Interviewer: What part of the target does this binder cover?

Designer: The target is a DUF2147 domain-containing protein from Ekhidna sp. The binder covers a patch of strands and the loops around them, where hydrophobic side chains and glycines sit among histidines, serines and charged residues. The structures and binding effects are all computed, not measured, so they may be mistaken.

Interviewer: Here is the target sequence: MRIKLNSILLFFQIGLTINVIAQKGPDSIVGNWVSSDGVRTVRVYKEKDKYKADIIKSNNPEETGKLILWNLVYDLESREWNDGKIQLPGMSHEVDCFIEMNKKDTMKITGYHGWRIFGSSEVYIKEL

And this is the starting design, a 64-residue minibinder: LSEEEEEALRRILRENRDDPFAAKLKGIAFFEEVEKKNPDINPEELPAMMRAFFALVDELAREQ

Folding the sequences together gives this model.
Amino acid sequence: MRIKLNSILLFFQIGLTINVIAQKGPDSIVGNWVSSDGVRTVRVYKEKDKYKADIIKSNNPEETGKLILWNLVYDLESREWNDGKIQLPGMSHEVDCFIEMNKKDTMKITGYHGWRIFGSSEVYIKEL
Amino acid sequence: LSEEEEEALRRILRENRDDPFAAKLKGIAFFEEVEKKNPDINPEELPAMMRAFFALVDELAREQ
């Protein structure tokens, strides 16, 4: 029994198309992300149309498991996840936050109060 | 700022030497509390103090 070359090629192309589709849209931030300085790994997940994140790995192990991001909603017009809150461990209360994505493998989290330009940002790289 | 408030900022710097992002976010939360406690504060003054604090965080991070 011989497998035709065209059948193998078609199967391979279907697999590639599925991967590309799965990485598009607002859910593209879902997954595990490592801060560019390596201090934290966070897990971004979706719950009832809002995005959240918890710490899954940290240089300070006591931080593991804590919810640090919530209330994020994707806004098609601005192409960002906004209206969120961020509270890192040890913060007295949350501040406002939003997320921007640059290409499919980096995201930037910005925490701010009032004017966004006076916020603080950190870059995260997708973990496979 | 009062002496207590200045000491709180120094504590944030000391406790977060290895985590500039956390230091800055804690600073933002701190200045939000200052704004709430001092409604007569000049609204232009808070951004200037916050930028000065961020610069100090970055300077200390470079010295490591």

How do the two fit together?

Designer: The binder's second helix lies across target I86, L88, M91 and S120 and continues toward H93 and H113. Its third helix meets target F118, and binder D19, in a loop, forms a salt bridge with target R40. Each candidate is compared with the parent, meaning the best design so far.

Interviewer: The first candidate has F21W, in the second helix. What happens?

Designer: It is predicted to strengthen binding greatly, and it becomes the parent. Binder F21 rests against target I86, L88 and the stretch from S120 to E122. Tryptophan keeps all of that, extends to I109 and Y124, and hydrogen-bonds to the backbone of S120. The site seems to have room for a larger ring, and the indole offers a hydrogen-bond donor that phenylalanine lacks.

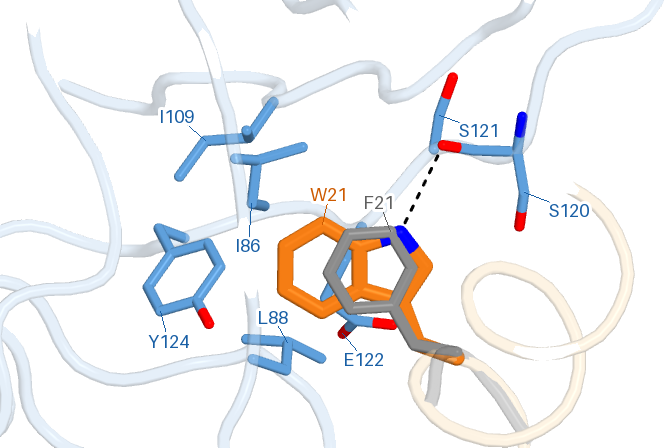
F21W, with the old side chain in gray, the new one in orange, and target I86, L88, I109, S120 to E122 and Y124 in blue. In every panel, a dashed line is a polar contact in that particular model; the discussion ignores those that don't recur across predictions.

Interviewer: What about A29W together with F54N?

Designer: That candidate scores below the parent. Binder A29 touches only target H93, while tryptophan also reaches M91 and S92 and forms hydrogen bonds with S92 and H93. In the third helix, N54 hardly reaches target S120, where F54 sits snugly. Binder D19 and K26 pick up contacts, but W21 loses target L88, L25 loses M91 and K26 loses G90. The lost packing may outweigh the gains, though neither mutation can be blamed alone.

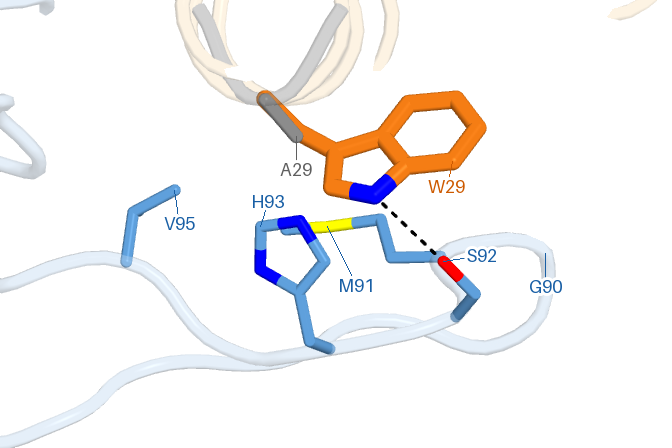
A29W beside target G90, M91, S92, H93 and V95.

Interviewer: And D19E with M50E?

Designer: The pair is computed to be strongly unfavorable. Binder E19 keeps the salt bridge to target R40, touches V39 and escapes the like charge of D37, though it stays near E63. E50 lies against target F118, which M50 only grazes. Meanwhile binder P47 shifts from F118 to W115, F54 shifts from S120 to F118, and I28 loses V95. A carboxylate against an aromatic ring may be costly, but the two effects aren't separated.

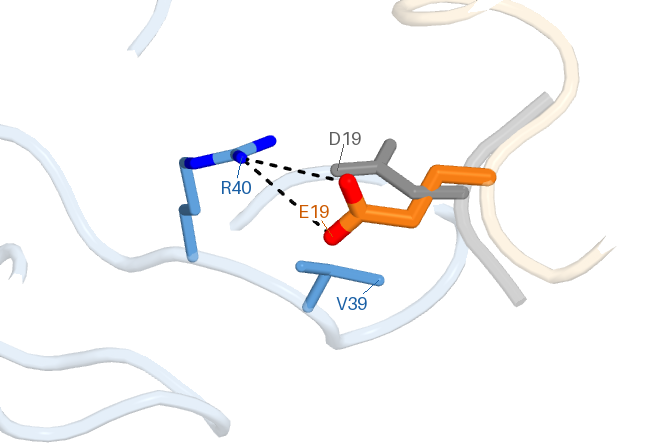
D19E near target V39 and R40.

Interviewer: How do L25Y and I28E do in the second helix?

Designer: They are predicted to weaken binding severely, and the candidate has no reliable placement on the target. In the parent, binder L25 nestles among target I86, L88, M91 and G111, and I28 covers V95, Y112, H113 and G119. Tyrosine may be too bulky, and glutamate would bring a charge into a largely nonpolar spot. Without a dependable structure, either is only an inference.

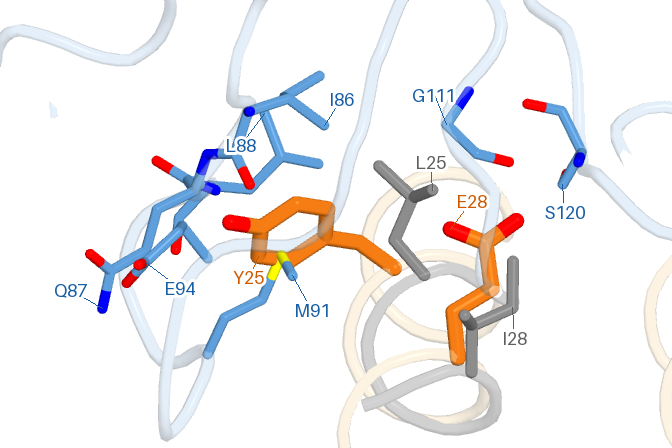
L25Y and I28E laid onto the parent's pose, with target I86, Q87, L88, M91, E94, G111 and S120.

Interviewer: What does A29Y do by itself?

Designer: It scores far below the parent. The tyrosine keeps alanine's contact with target H93 and adds a hydrogen bond to S92. However, binder E32 and E33 both lose their hydrogen bonds to H93, and E33 no longer rests against it. A large ring probably crowds this loop, which would fit the tryptophan candidate too.

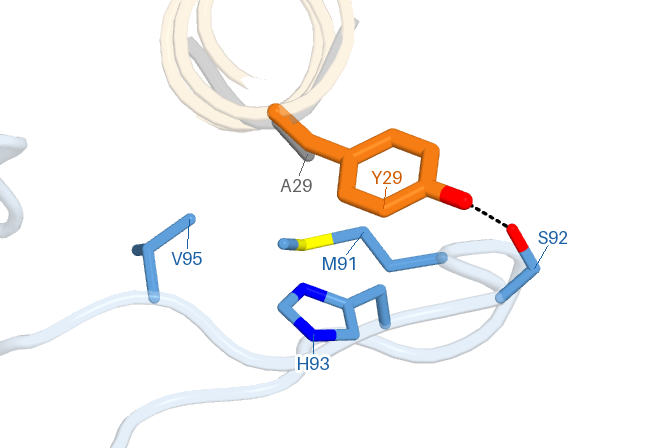
A29Y beside target M91, S92, H93 and V95.

Interviewer: Take L25V with E33K. Where does that land?

Designer: It is computed to be unfavorable. The shorter valine still touches target L88 and M91 but falls short of I86 and G111. Lysine gives up the hydrogen bond from binder E33 to target H93 and only brushes the ring. New contacts from binder D19 to target V39 and from K26 to the P89 backbone don't compensate. An underfilled hydrophobic site is plausible, though the charge reversal could also contribute.

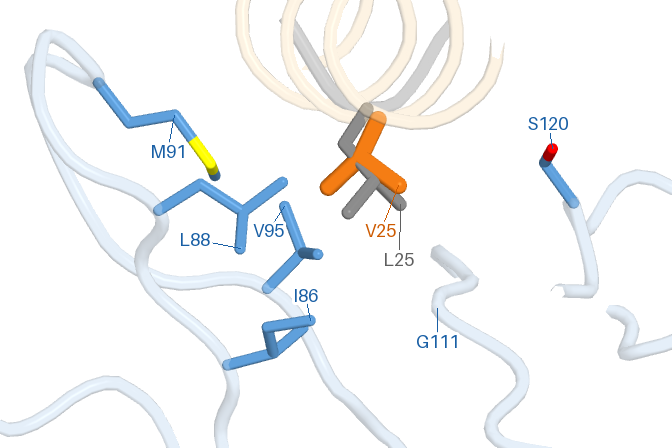
L25V among target I86, L88, M91, V95, G111 and S120.

Interviewer: What is the result for A22P?

Designer: Binding is predicted to weaken sharply. Binder A22 makes only glancing contact with target R40 and L88. Proline settles against L88, and binder D19 moves away from the like charge of target E63, and neither change looks harmful. Proline can strain a helix, but the contacts don't explain the drop.

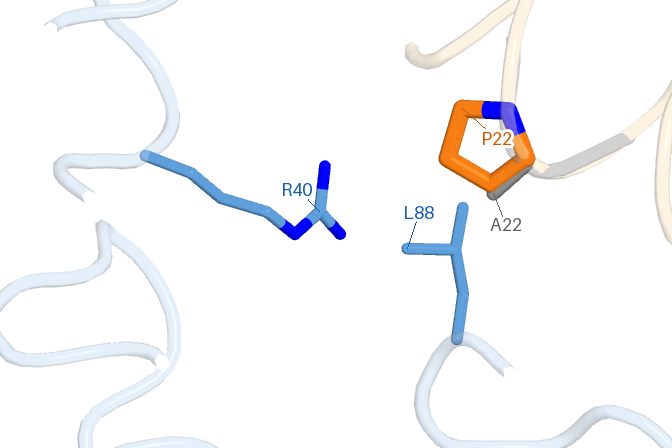
A22P near target R40 and L88.

Interviewer: And A22V, at the same position?

Designer: This also scores far below the parent. Valine, like alanine, just skims target R40 and L88. Binder L25 gains target S120 while F54 loses it, and D19 again moves away from E63. Both replacements are bulkier than alanine and less comfortable in a helix, so I infer that a small, helix-friendly residue helps seat the binder here.

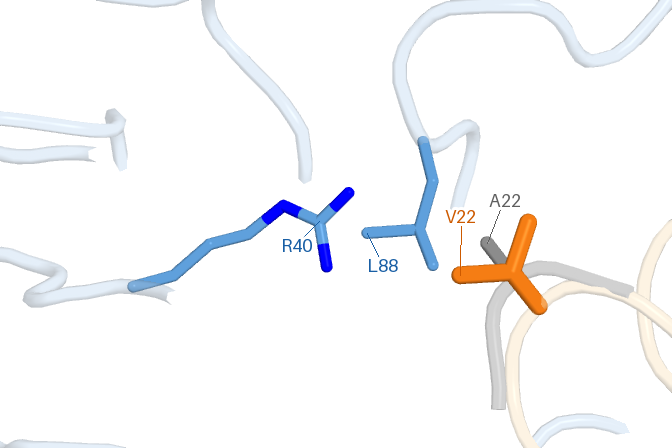
A22V near target R40 and L88.

Interviewer: In the third helix, what does R51Q do?

Designer: It is predicted to strengthen binding, so this candidate is the new parent, with both W21 and Q51. Arginine lies against target F118. Glutamine preserves that contact and adds a hydrogen bond to the F118 backbone. Its shorter, neutral side chain appears better placed to reach the main chain of this loop.

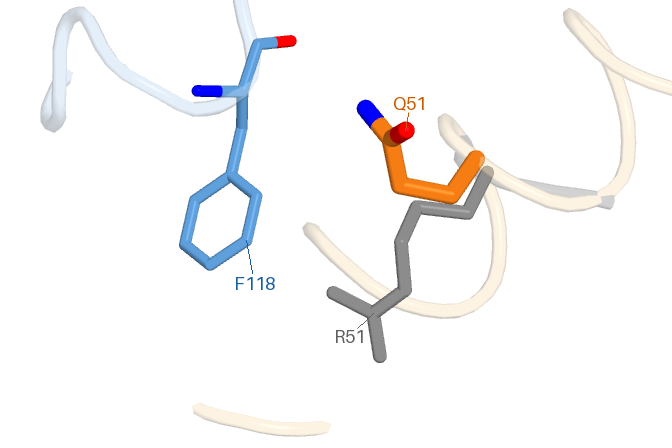
R51Q against target F118.

Interviewer: How about D18N, in the loop before the second helix?

Designer: It scores level with the parent and isn't kept. Aspartate and asparagine both make only marginal contact with target V39, so this charge seems to matter little.

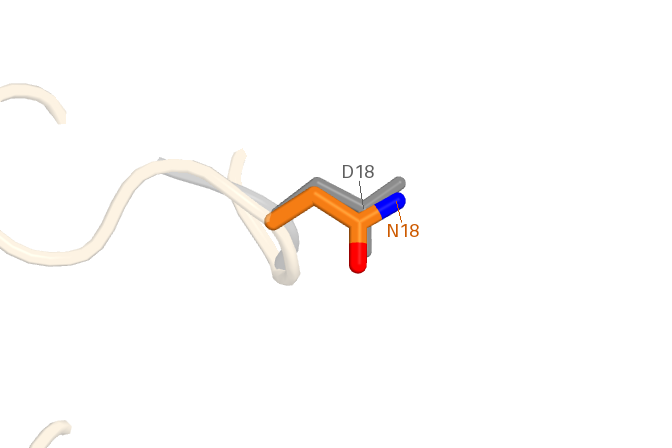
D18N, with no target residue close enough to be drawn.

Interviewer: What happens with E32A, back in the second helix?

Designer: Predicted binding is essentially unchanged, and the parent stays. Alanine still touches target H113, but the hydrogen bonds from binder E32 and E33 to target H93 both disappear. They may be worth little because water can take their place. This also suggests that losing them doesn't by itself explain the A29Y result.

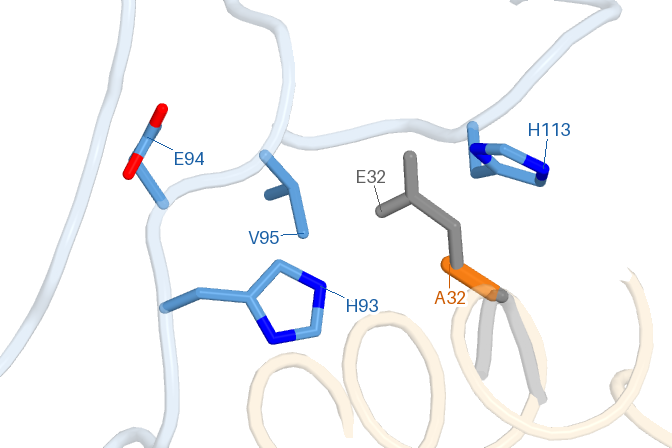
E32A beside target H93, E94, V95 and H113.

Interviewer: And E32Q?

Designer: That is computed to be about neutral, so E32 remains. Glutamine keeps both the hydrogen bond to target H93 and the contact with H113. With the alanine result, it suggests that this position doesn't need a negative charge.

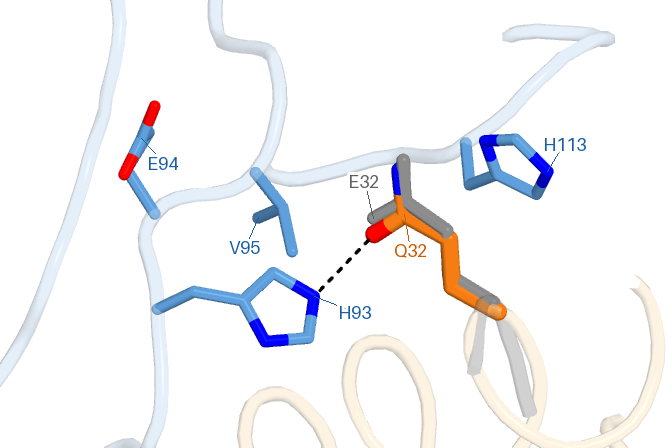
E32Q beside target H93, E94, V95 and H113.

Interviewer: What about K26Q, in the same helix?

Designer: The candidate scores about the same as the parent, which stands. Glutamine lies along target G90 and M91 just as lysine does. The contact probably comes from the side chain's carbon stem and not from its charged tip.

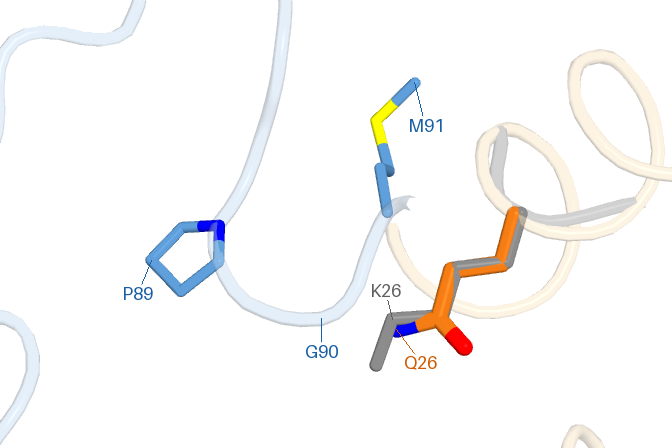
K26Q next to target P89, G90 and M91.

Interviewer: How does N42S, in a binder loop, compare?

Designer: It makes no clear difference to predicted binding and isn't carried forward. Neither asparagine nor serine has a lasting contact with the target, so the interface has little to gain or lose.

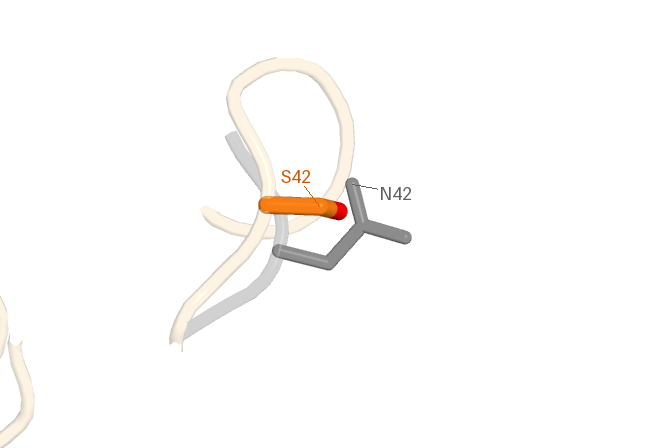
N42S, with no target residue near enough to appear.

Interviewer: What do P47V and M50Q do together in the third helix?

Designer: They are computed to be favorable, and both join the parent. Binder P47 touches target F118, whereas valine touches both F118 and W115. Q50 replaces methionine's faint contact with a hydrogen bond to the F118 backbone, while binder Q51 loses its own, so that bond effectively changes hands. Wider hydrophobic coverage or a better-placed amide could explain the gain, and the credit belongs to the pair.

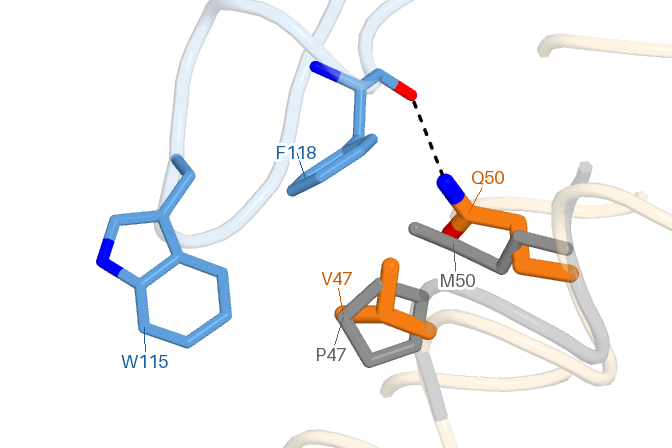
P47V and M50Q beside target W115 and F118.

Interviewer: And W21F with Q51R on this parent?

Designer: Those reversions are predicted to weaken binding, so they are dropped. Binder F21 loses target I109, Y124 and the hydrogen bond to the S120 backbone. R51 rests on target F118 much as Q51 now does. The contacts point to position 21, in agreement with F21W alone, although this candidate doesn't isolate it.

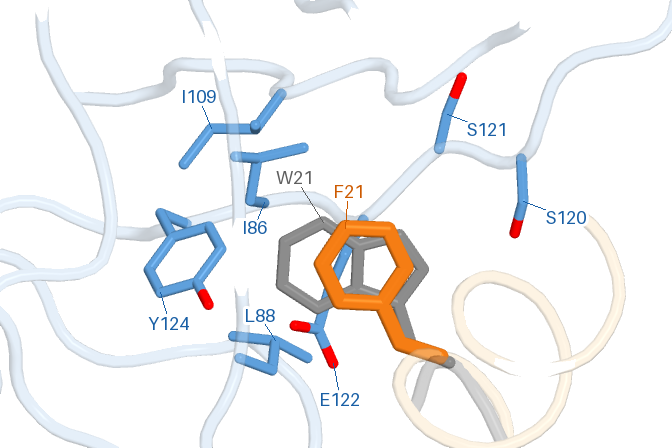
W21F among target I86, L88, I109, S120 to E122 and Y124.

Interviewer: Which design is the best overall?

Designer: The one with F21W, P47V, M50Q and R51Q. It scores far above the starting design, and its interface is predicted with confidence. Its sequence is: LSEEEEEALRRILRENRDDPWAAKLKGIAFFEEVEKKNPDINPEELVAMQQAFFALVDELAREQ

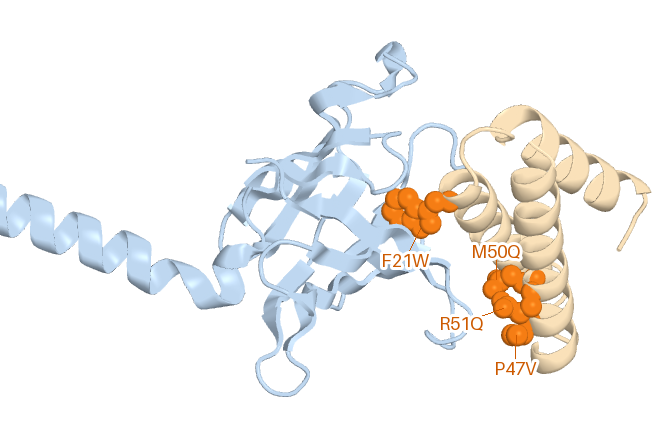
The final complex, with the target in pale blue, the binder in pale orange and the side chains that differ from the start as orange spheres.

Interviewer: So what does this target want from a binder?

Designer: The predictions favor tryptophan at binder position 21, spanning target I86, L88, I109 and Y124 and bonding to the S120 backbone. Beside it, they favor keeping the aliphatic L25 and I28, along with F54 over target S120 and the D19 salt bridge to target R40, though these are changed only in pairs. At the target's W115 and F118 loop, they favor valine at binder position 47 with glutamines at 50 and 51, combining hydrophobic cover with a backbone hydrogen bond.

They favor alanine at binder positions 22 and 29, so avoid proline or valine at the first and large aromatic rings at the second. More tentatively, avoid acidic residues at 28 and 50, and a larger or smaller side chain at 25. Binder positions 18, 26, 32 and 42 tolerate the mutations tried, with no predicted gain.